# A nanobody against an AbiEi antitoxin

## The starting design and its footprint

The target was an AbiEi antitoxin from Polynucleobacter, a transcriptional regulator of a type IV toxin–antitoxin system, or possibly one domain of it. All structures and binding outcomes described here were computed, and none was measured in an experiment.

Target sequence: MVHMQSSKENILVMAAQKGILRARDLANLNLPRGELAKLVDDGRLLQLSRGLYTLPDRVPTEQSTLAEVAIKFPHSIFCLLTALQMHGLTTQSPHQVWLAVDVKARAPHMQYPPLKVVRFSGEALASGVQTKVIDDVVNICVTDIEKTIVDCFKYRNKIGIDIAIEALQEAWRSKRMSMDKVWEYAKICRVNNVMRPYLESLNG

Starting nanobody: QVQLQESGGGLVQPGGSLRLSCAASGDILSFALSGWYRQSPGKQRELVATIFGDGDTFHVYSVKGRFTISRENAKNAWYLQMNSLKPEDTGVYYCHAEDPDGENSWGQGTQVTVSS

Predicted structure:
Amino acid sequence: MVHMQSSKENILVMAAQKGILRARDLANLNLPRGELAKLVDDGRLLQLSRGLYTLPDRVPTEQSTLAEVAIKFPHSIFCLLTALQMHGLTTQSPHQVWLAVDVKARAPHMQYPPLKVVRFSGEALASGVQTKVIDDVVNICVTDIEKTIVDCFKYRNKIGIDIAIEALQEAWRSKRMSMDKVWEYAKICRVNNVMRPYLESLNG
Amino acid sequence: QVQLQESGGGLVQPGGSLRLSCAASGDILSFALSGWYRQSPGKQRELVATIFGDGDTFHVYSVKGRFTISRENAKNAWYLQMNSLKPEDTGVYYCHAEDPDGENSWGQGTQVTVSS
């Protein structure tokens, strides 16, 4: 039951529930948007960017940081170390958020978190993309397990071959990857020869 | 237990157009996202386009500018308008939905063939 409390209190409750509040979400719940500026002035909300708000004492999490990036850059695809972490295929805790974009796209930029941008075109960008909703309100694009691993071998000089091998071995051990998909994406990304000895060694 | 049914596939010449439809048995407003996948001959099933619960859309690069996903909430349906079709667009197209718990629903598939 919604209380007959002030609109400010209702907005703060919503911000606590969502983590990141979009100004447009207030209209969906019939809450007045004019109170947002007052709450920011009072120090009770923090404005992350135009139209995005959070509680000022919220402790950032990996997921809340990814949500902020996805809200700002909805056409970008989480990839490489960020996607590995999302899939549970690395023990690394990257301080940068890794994004794949089209070769012709403007480079995304944020003051925080720092971004690492890689570029693909054609099938190499389109293959293995998943769409998800996180925190019930944040739309994201991320590479699936197989494409993430293939990308890691493609960019092994940026992220390290050992990270790529570890991810491959873990996905295989945990029975979470399709070998047919890996071979297909490896051909598309032109890393099938690089990956062949590692793929063949998985069967012992 | 949501059922999804595709329609609108067929044979078309290169450069032609098709409009795929997906009808859902349940309330599509309850989905976190809805979309279209395709499986080309000899390839894996791949994402084509998504429409999210908030109405935002995503199209993979290979179809961006040629295909448009849309939704009609009153008819419990979403669509894929496919223009400027190429032979590489040939495949079985599946409608897809994901609920907030991450549970996926799939249609049976509709064949699209682009051939001269």

Residues are numbered sequentially along each chain, without an antibody numbering scheme.

The nanobody lay across the target's strands. Ala32 and Leu33 of its CDR1 loop, with Thr50, Phe52 and Phe58 of CDR2, covered the surface around target Thr131 and Val133. Binder Asp54 reached target Arg22 and Asn139, and Glu98 of CDR3 formed a salt bridge with target Lys132. Framework residues extended the footprint onto the helices bearing target Glu123, Glu184 and Tyr185.

Each variant was built on the best design so far and compared with it. Mutations always refer to the nanobody.

## CDR3 and the strand surface

Asp99Thr gave a higher predicted affinity and was carried forward. Neither side chain at this CDR3 position touched the target steadily, so contacts did not explain the gain. Removing a negative charge, or adding a branched residue, may have acted indirectly.

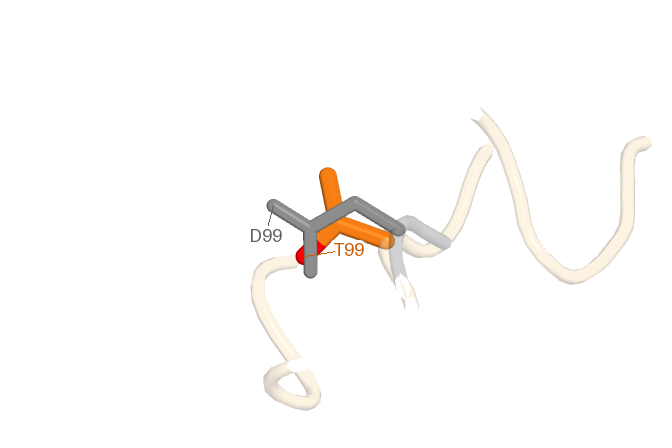
Asp99Thr, with the old side chain in gray and the new in orange; target residues, blue in these close-ups, are too distant to appear here. Dashes in these pictures mark polar contacts in a single prediction; the text follows the consensus of the predictions, so the two can differ.

With Ala32Arg and Phe52Tyr together, predicted affinity was far lower. Ala32 had rested on target Val133, and Phe52 on Thr131, Val133 and Asn139. The nanobody now adopted another pose, with Arg32 against target Pro32 and Tyr52 against Met14, Asn28 and Leu29, hydrogen bonding to the backbone of Asp25. The original site may have lacked room for a long cation or an extra hydroxyl, but the two effects could not be separated.

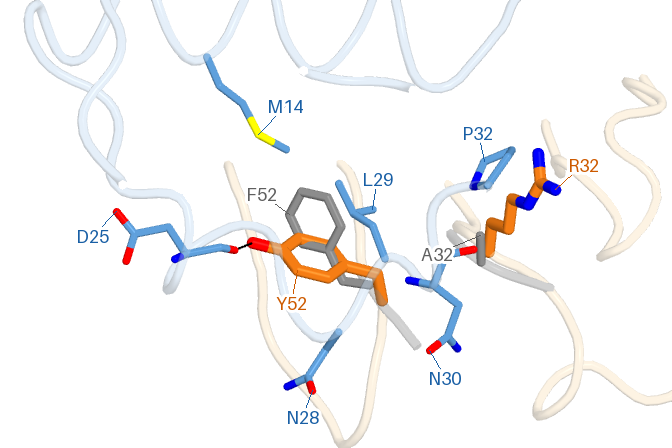
Ala32Arg and Phe52Tyr near target Met14, Asp25, Asn28, Leu29 and Pro32, with the old binder overlaid on the new pose.

Glu103Lys raised the predicted affinity and joined the best design so far. This CDR3 residue made no lasting target contact before or after. The charge reversal might have suited the target's acidic residues at a distance, although no new salt bridge supported that idea.

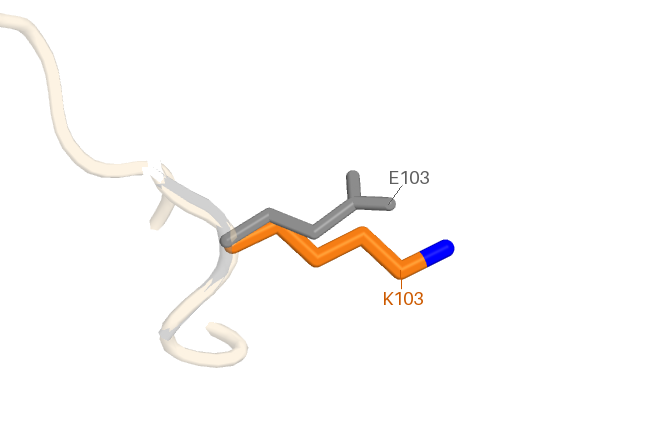
Glu103Lys, with no target residue near enough to be drawn.

For the pair Phe52Leu and Glu98Gln, predicted affinity fell steeply, and no reliable pose emerged. Leucine offered less flat surface than the ring that had covered target Thr131 and Val133, while neutral glutamine could not keep the salt bridge to Lys132. Either loss could have been responsible.

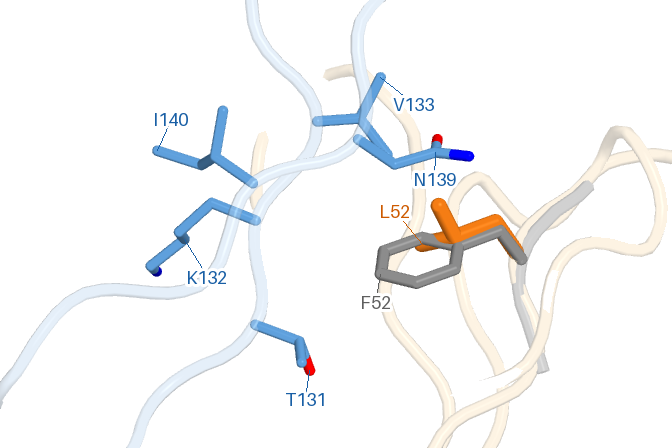
Phe52Leu near target Thr131, Lys132, Val133 and Asn139, with the variant overlaid on the earlier pose.

Leu33Pro also left predicted affinity much lower. The leucine had lain against target Thr131 and Lys132, whereas the proline variant could not be placed with confidence. Proline has a shorter reach and restricts the backbone, so it may have spoiled both that packing and the shape of CDR1.

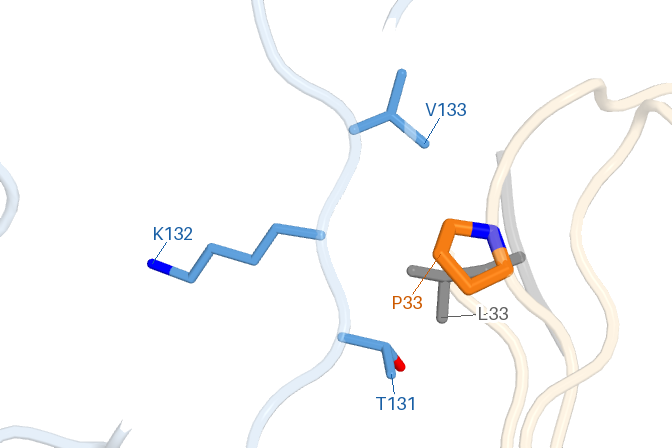
Leu33Pro beside target Thr131, Lys132 and Val133.

## The CDR2 edge near target Asn139

Predicted affinity was lower with Asp56Ser. The aspartate had only grazed target Pro74 and Asn139, and serine gained a hydrogen bond to Asn139. Elsewhere, however, binder Lys43 lost its packing on target Glu184, and binder Gln44 its packing on Asp180. The local bond may have come at the cost of a small shift across the interface.

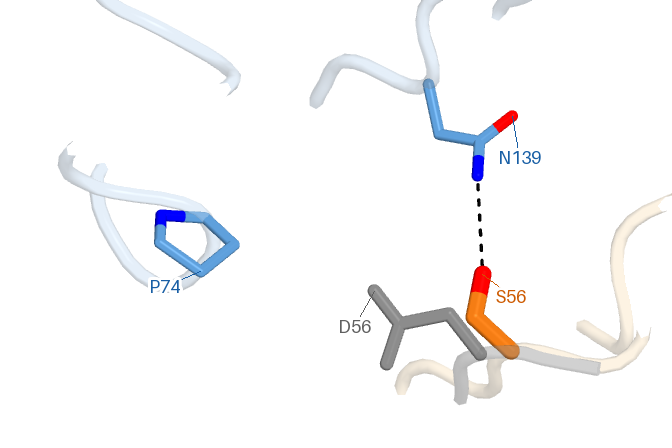
Asp56Ser beside target Pro74 and Asn139.

At the same position, Asp56Gln brought a much lower predicted affinity. The nanobody changed pose, and the glutamine lay against target Leu29. Since both a smaller and a longer neutral residue had fared worse, the charge or shape of aspartate probably mattered more than its light contacts suggested.

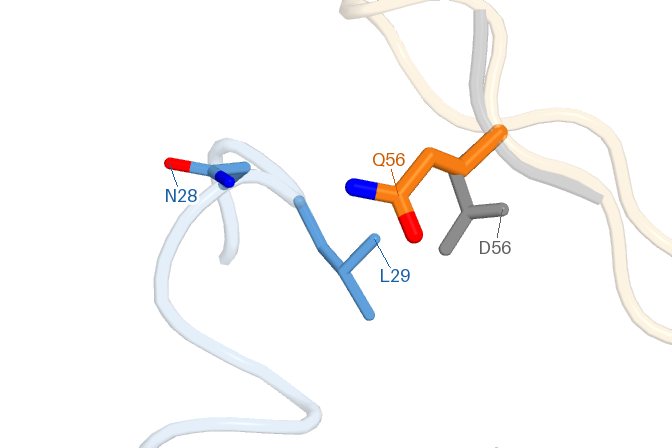
Asp56Gln near target Asn28 and Leu29, with the old binder overlaid on the new pose.

Thr57Ala with Asp101Ser yielded a higher predicted affinity, and both were kept. Thr57 had merely brushed target His75, but Ala57 hydrogen bonded to it through the backbone, and binder Asp56 now packed against that histidine and hydrogen bonded to it too. Position 101 in CDR3 stayed clear of the target. A smaller residue at 57 plausibly let CDR2 settle closer, though neither mutation was tested alone.

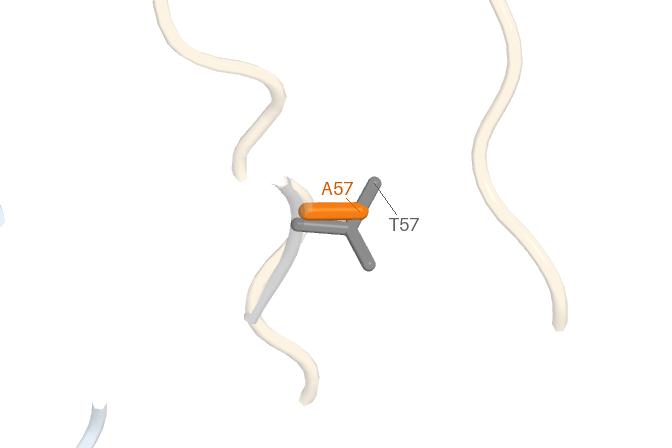
Thr57Ala, with no target residue close enough to be shown.

## CDR1 and its CDR2 neighbors

Combining Ala32Lys with Gly53Ser made predicted affinity far lower, with no dependable pose. Lysine put a long, charged chain where a methyl group had met target Val133, which seemed a poor match. Gly53 had made no steady contact, and the share owed to serine remained unknown.

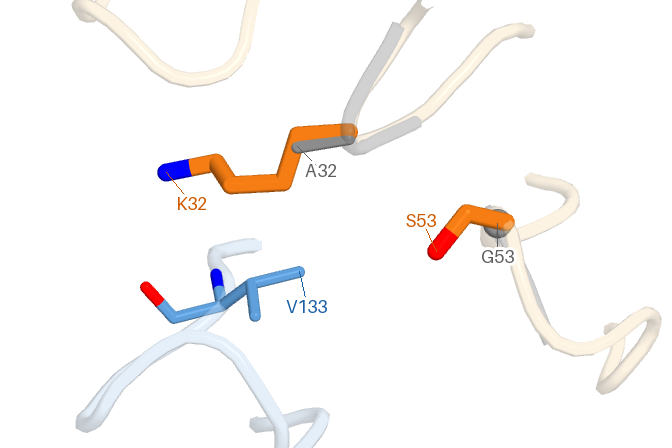
Ala32Lys and Gly53Ser near target Val133, with the variant overlaid on the earlier pose.

When Ala32Lys was paired with Phe58Tyr, predicted affinity again dropped sharply, and the binding position was uncertain. Phe58 had nestled among target His75, Val129, Thr131 and Cys141, where an added hydroxyl might have been crowded. The accompanying lysine, however, could have accounted for the whole loss.

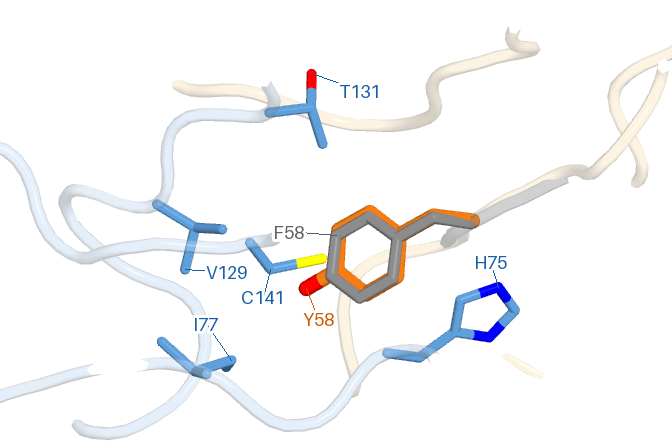
Phe58Tyr among target His75, Ile77, Val129, Thr131 and Cys141, with the variant overlaid on the earlier pose.

Ala32Leu plus Asp56Thr likewise had a far lower predicted affinity and no convincing pose. Leucine was chemically suited to target Val133 but perhaps too bulky, and threonine replaced the aspartate bonded to His75. Every enlargement at position 32 had fared badly, though always alongside another mutation.

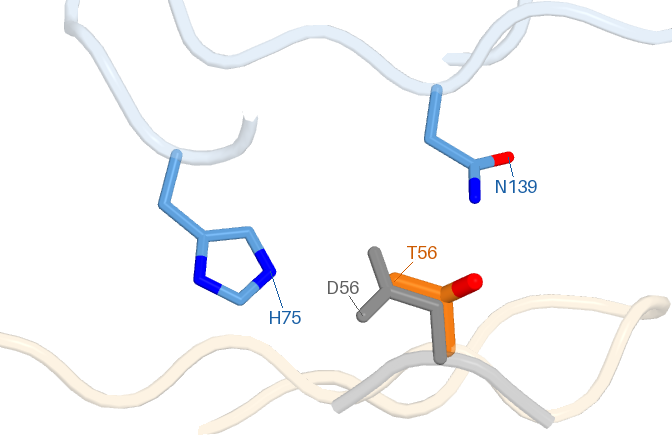
Asp56Thr near target His75 and Asn139, with the variant overlaid on the earlier pose.

Leu33Met alone lowered predicted affinity greatly, leaving the pose unresolved. Methionine is hydrophobic and similar in size to leucine, but unbranched and more flexible. Taken with the proline result, this suggested that packing on target Thr131 and Lys132 depended on leucine's particular shape.

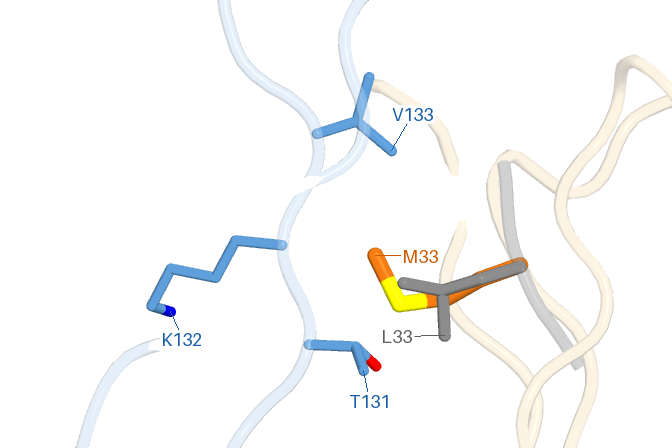
Leu33Met beside target Thr131, Lys132 and Val133.

## CDR2 between target Arg24 and Val133

Gly53Met left predicted affinity essentially unchanged and was not adopted. Where glycine had made no steady contact, methionine just reached target Arg24, and binder Asp56 gained a hydrogen bond to Asn139. The position apparently had room for a side chain but little to offer it.

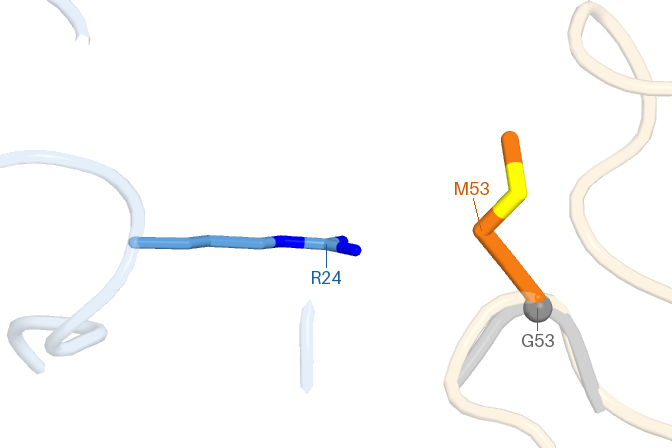
Gly53Met beside target Arg24.

The predicted affinity of Phe52Leu with Asp54Asn was far lower, and no trustworthy pose was found. Asp54 had hydrogen bonded to target Asn139, which asparagine could in principle also do. Loss of the ring over Thr131 and Val133 therefore seemed the likelier cause, although removing the charge may have contributed.

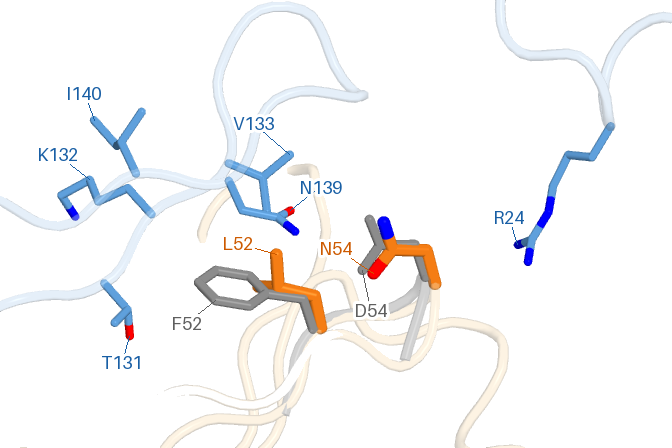
Phe52Leu and Asp54Asn near target Arg24, Thr131, Val133 and Asn139, with the variant overlaid on the earlier pose.

With Gly53Leu, predicted affinity stayed about level, and glycine was retained. Leucine only skimmed target Arg24, while binder Asp56 gained a hydrogen bond to Asn139 and binder Tyr61 packed on Gly122. As with methionine, the extra contacts brought no clear benefit.

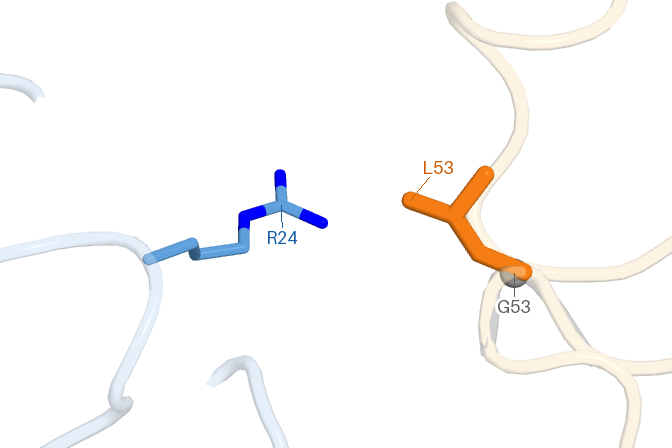
Gly53Leu beside target Arg24.

Phe52His produced a far lower predicted affinity, and the nanobody could not be confidently positioned. Histidine kept a flat ring over a surface that had favored phenylalanine, but a smaller and more polar one. This single mutation supported the inference that target Thr131, Val133 and Asn139 were best covered by a broad nonpolar face.

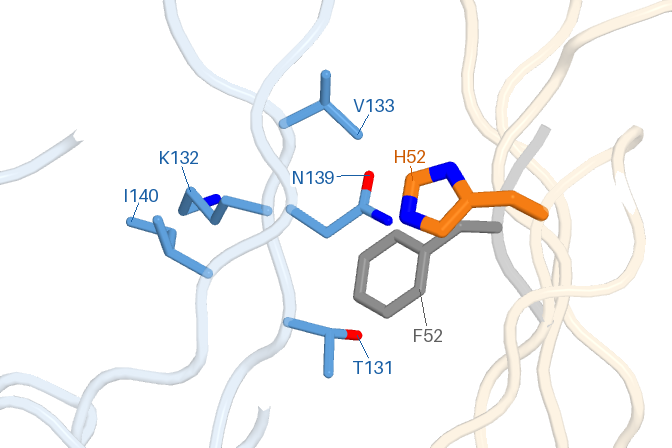
Phe52His near target Thr131, Lys132, Val133 and Asn139, with the variant overlaid on the earlier pose.

## What the target asked of a binder

The best design overall carried Thr57Ala, Asp99Thr, Asp101Ser and Glu103Lys. Its predicted affinity was far higher than that of the start, and its interface was modelled with confidence.

Final nanobody: QVQLQESGGGLVQPGGSLRLSCAASGDILSFALSGWYRQSPGKQRELVATIFGDGDAFHVYSVKGRFTISRENAKNAWYLQMNSLKPEDTGVYYCHAETPSGKNSWGQGTQVTVSS

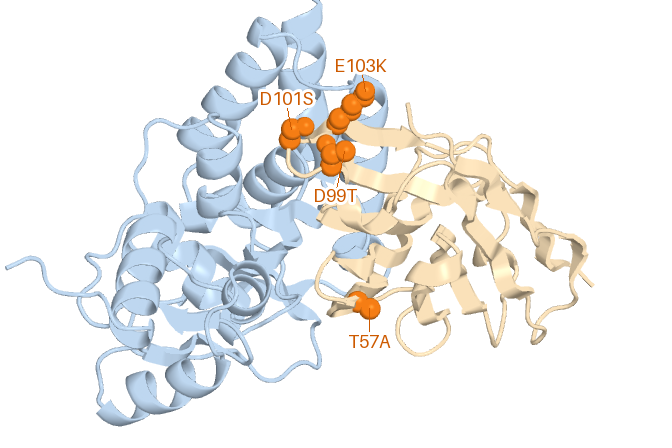
The final complex, with the target in pale blue, the binder in pale orange and side chains that differ from the start as orange spheres.

The predictions favored a closely fitted nonpolar center on the target's strands. Leucine at binder position 33 and phenylalanine at 52 had the firmest support. Small Ala32 against target Val133 and Phe58 against Val129 and Cys141 also appeared worth keeping, on evidence from paired mutations only.

At the rim, the favored arrangement had binder Asp56 and the backbone of Ala57 bonding to target His75, and binder Asp54 to Asn139. Binder Thr50 and the framework's Lys43, Gln44 and Glu46 kept polar contacts with target Thr131, Glu123, Glu184 and Tyr185 respectively, but were never varied. Away from the contact surface, a less acidic CDR3 was favored, for reasons the contacts left open.

The changes to avoid, by these predictions, were reshaping Leu33 or Phe52, replacing Asp56 with a neutral residue and, less certainly, enlarging Ala32. Hydrophobic bulk at position 53 was tolerated but offered no predicted gain.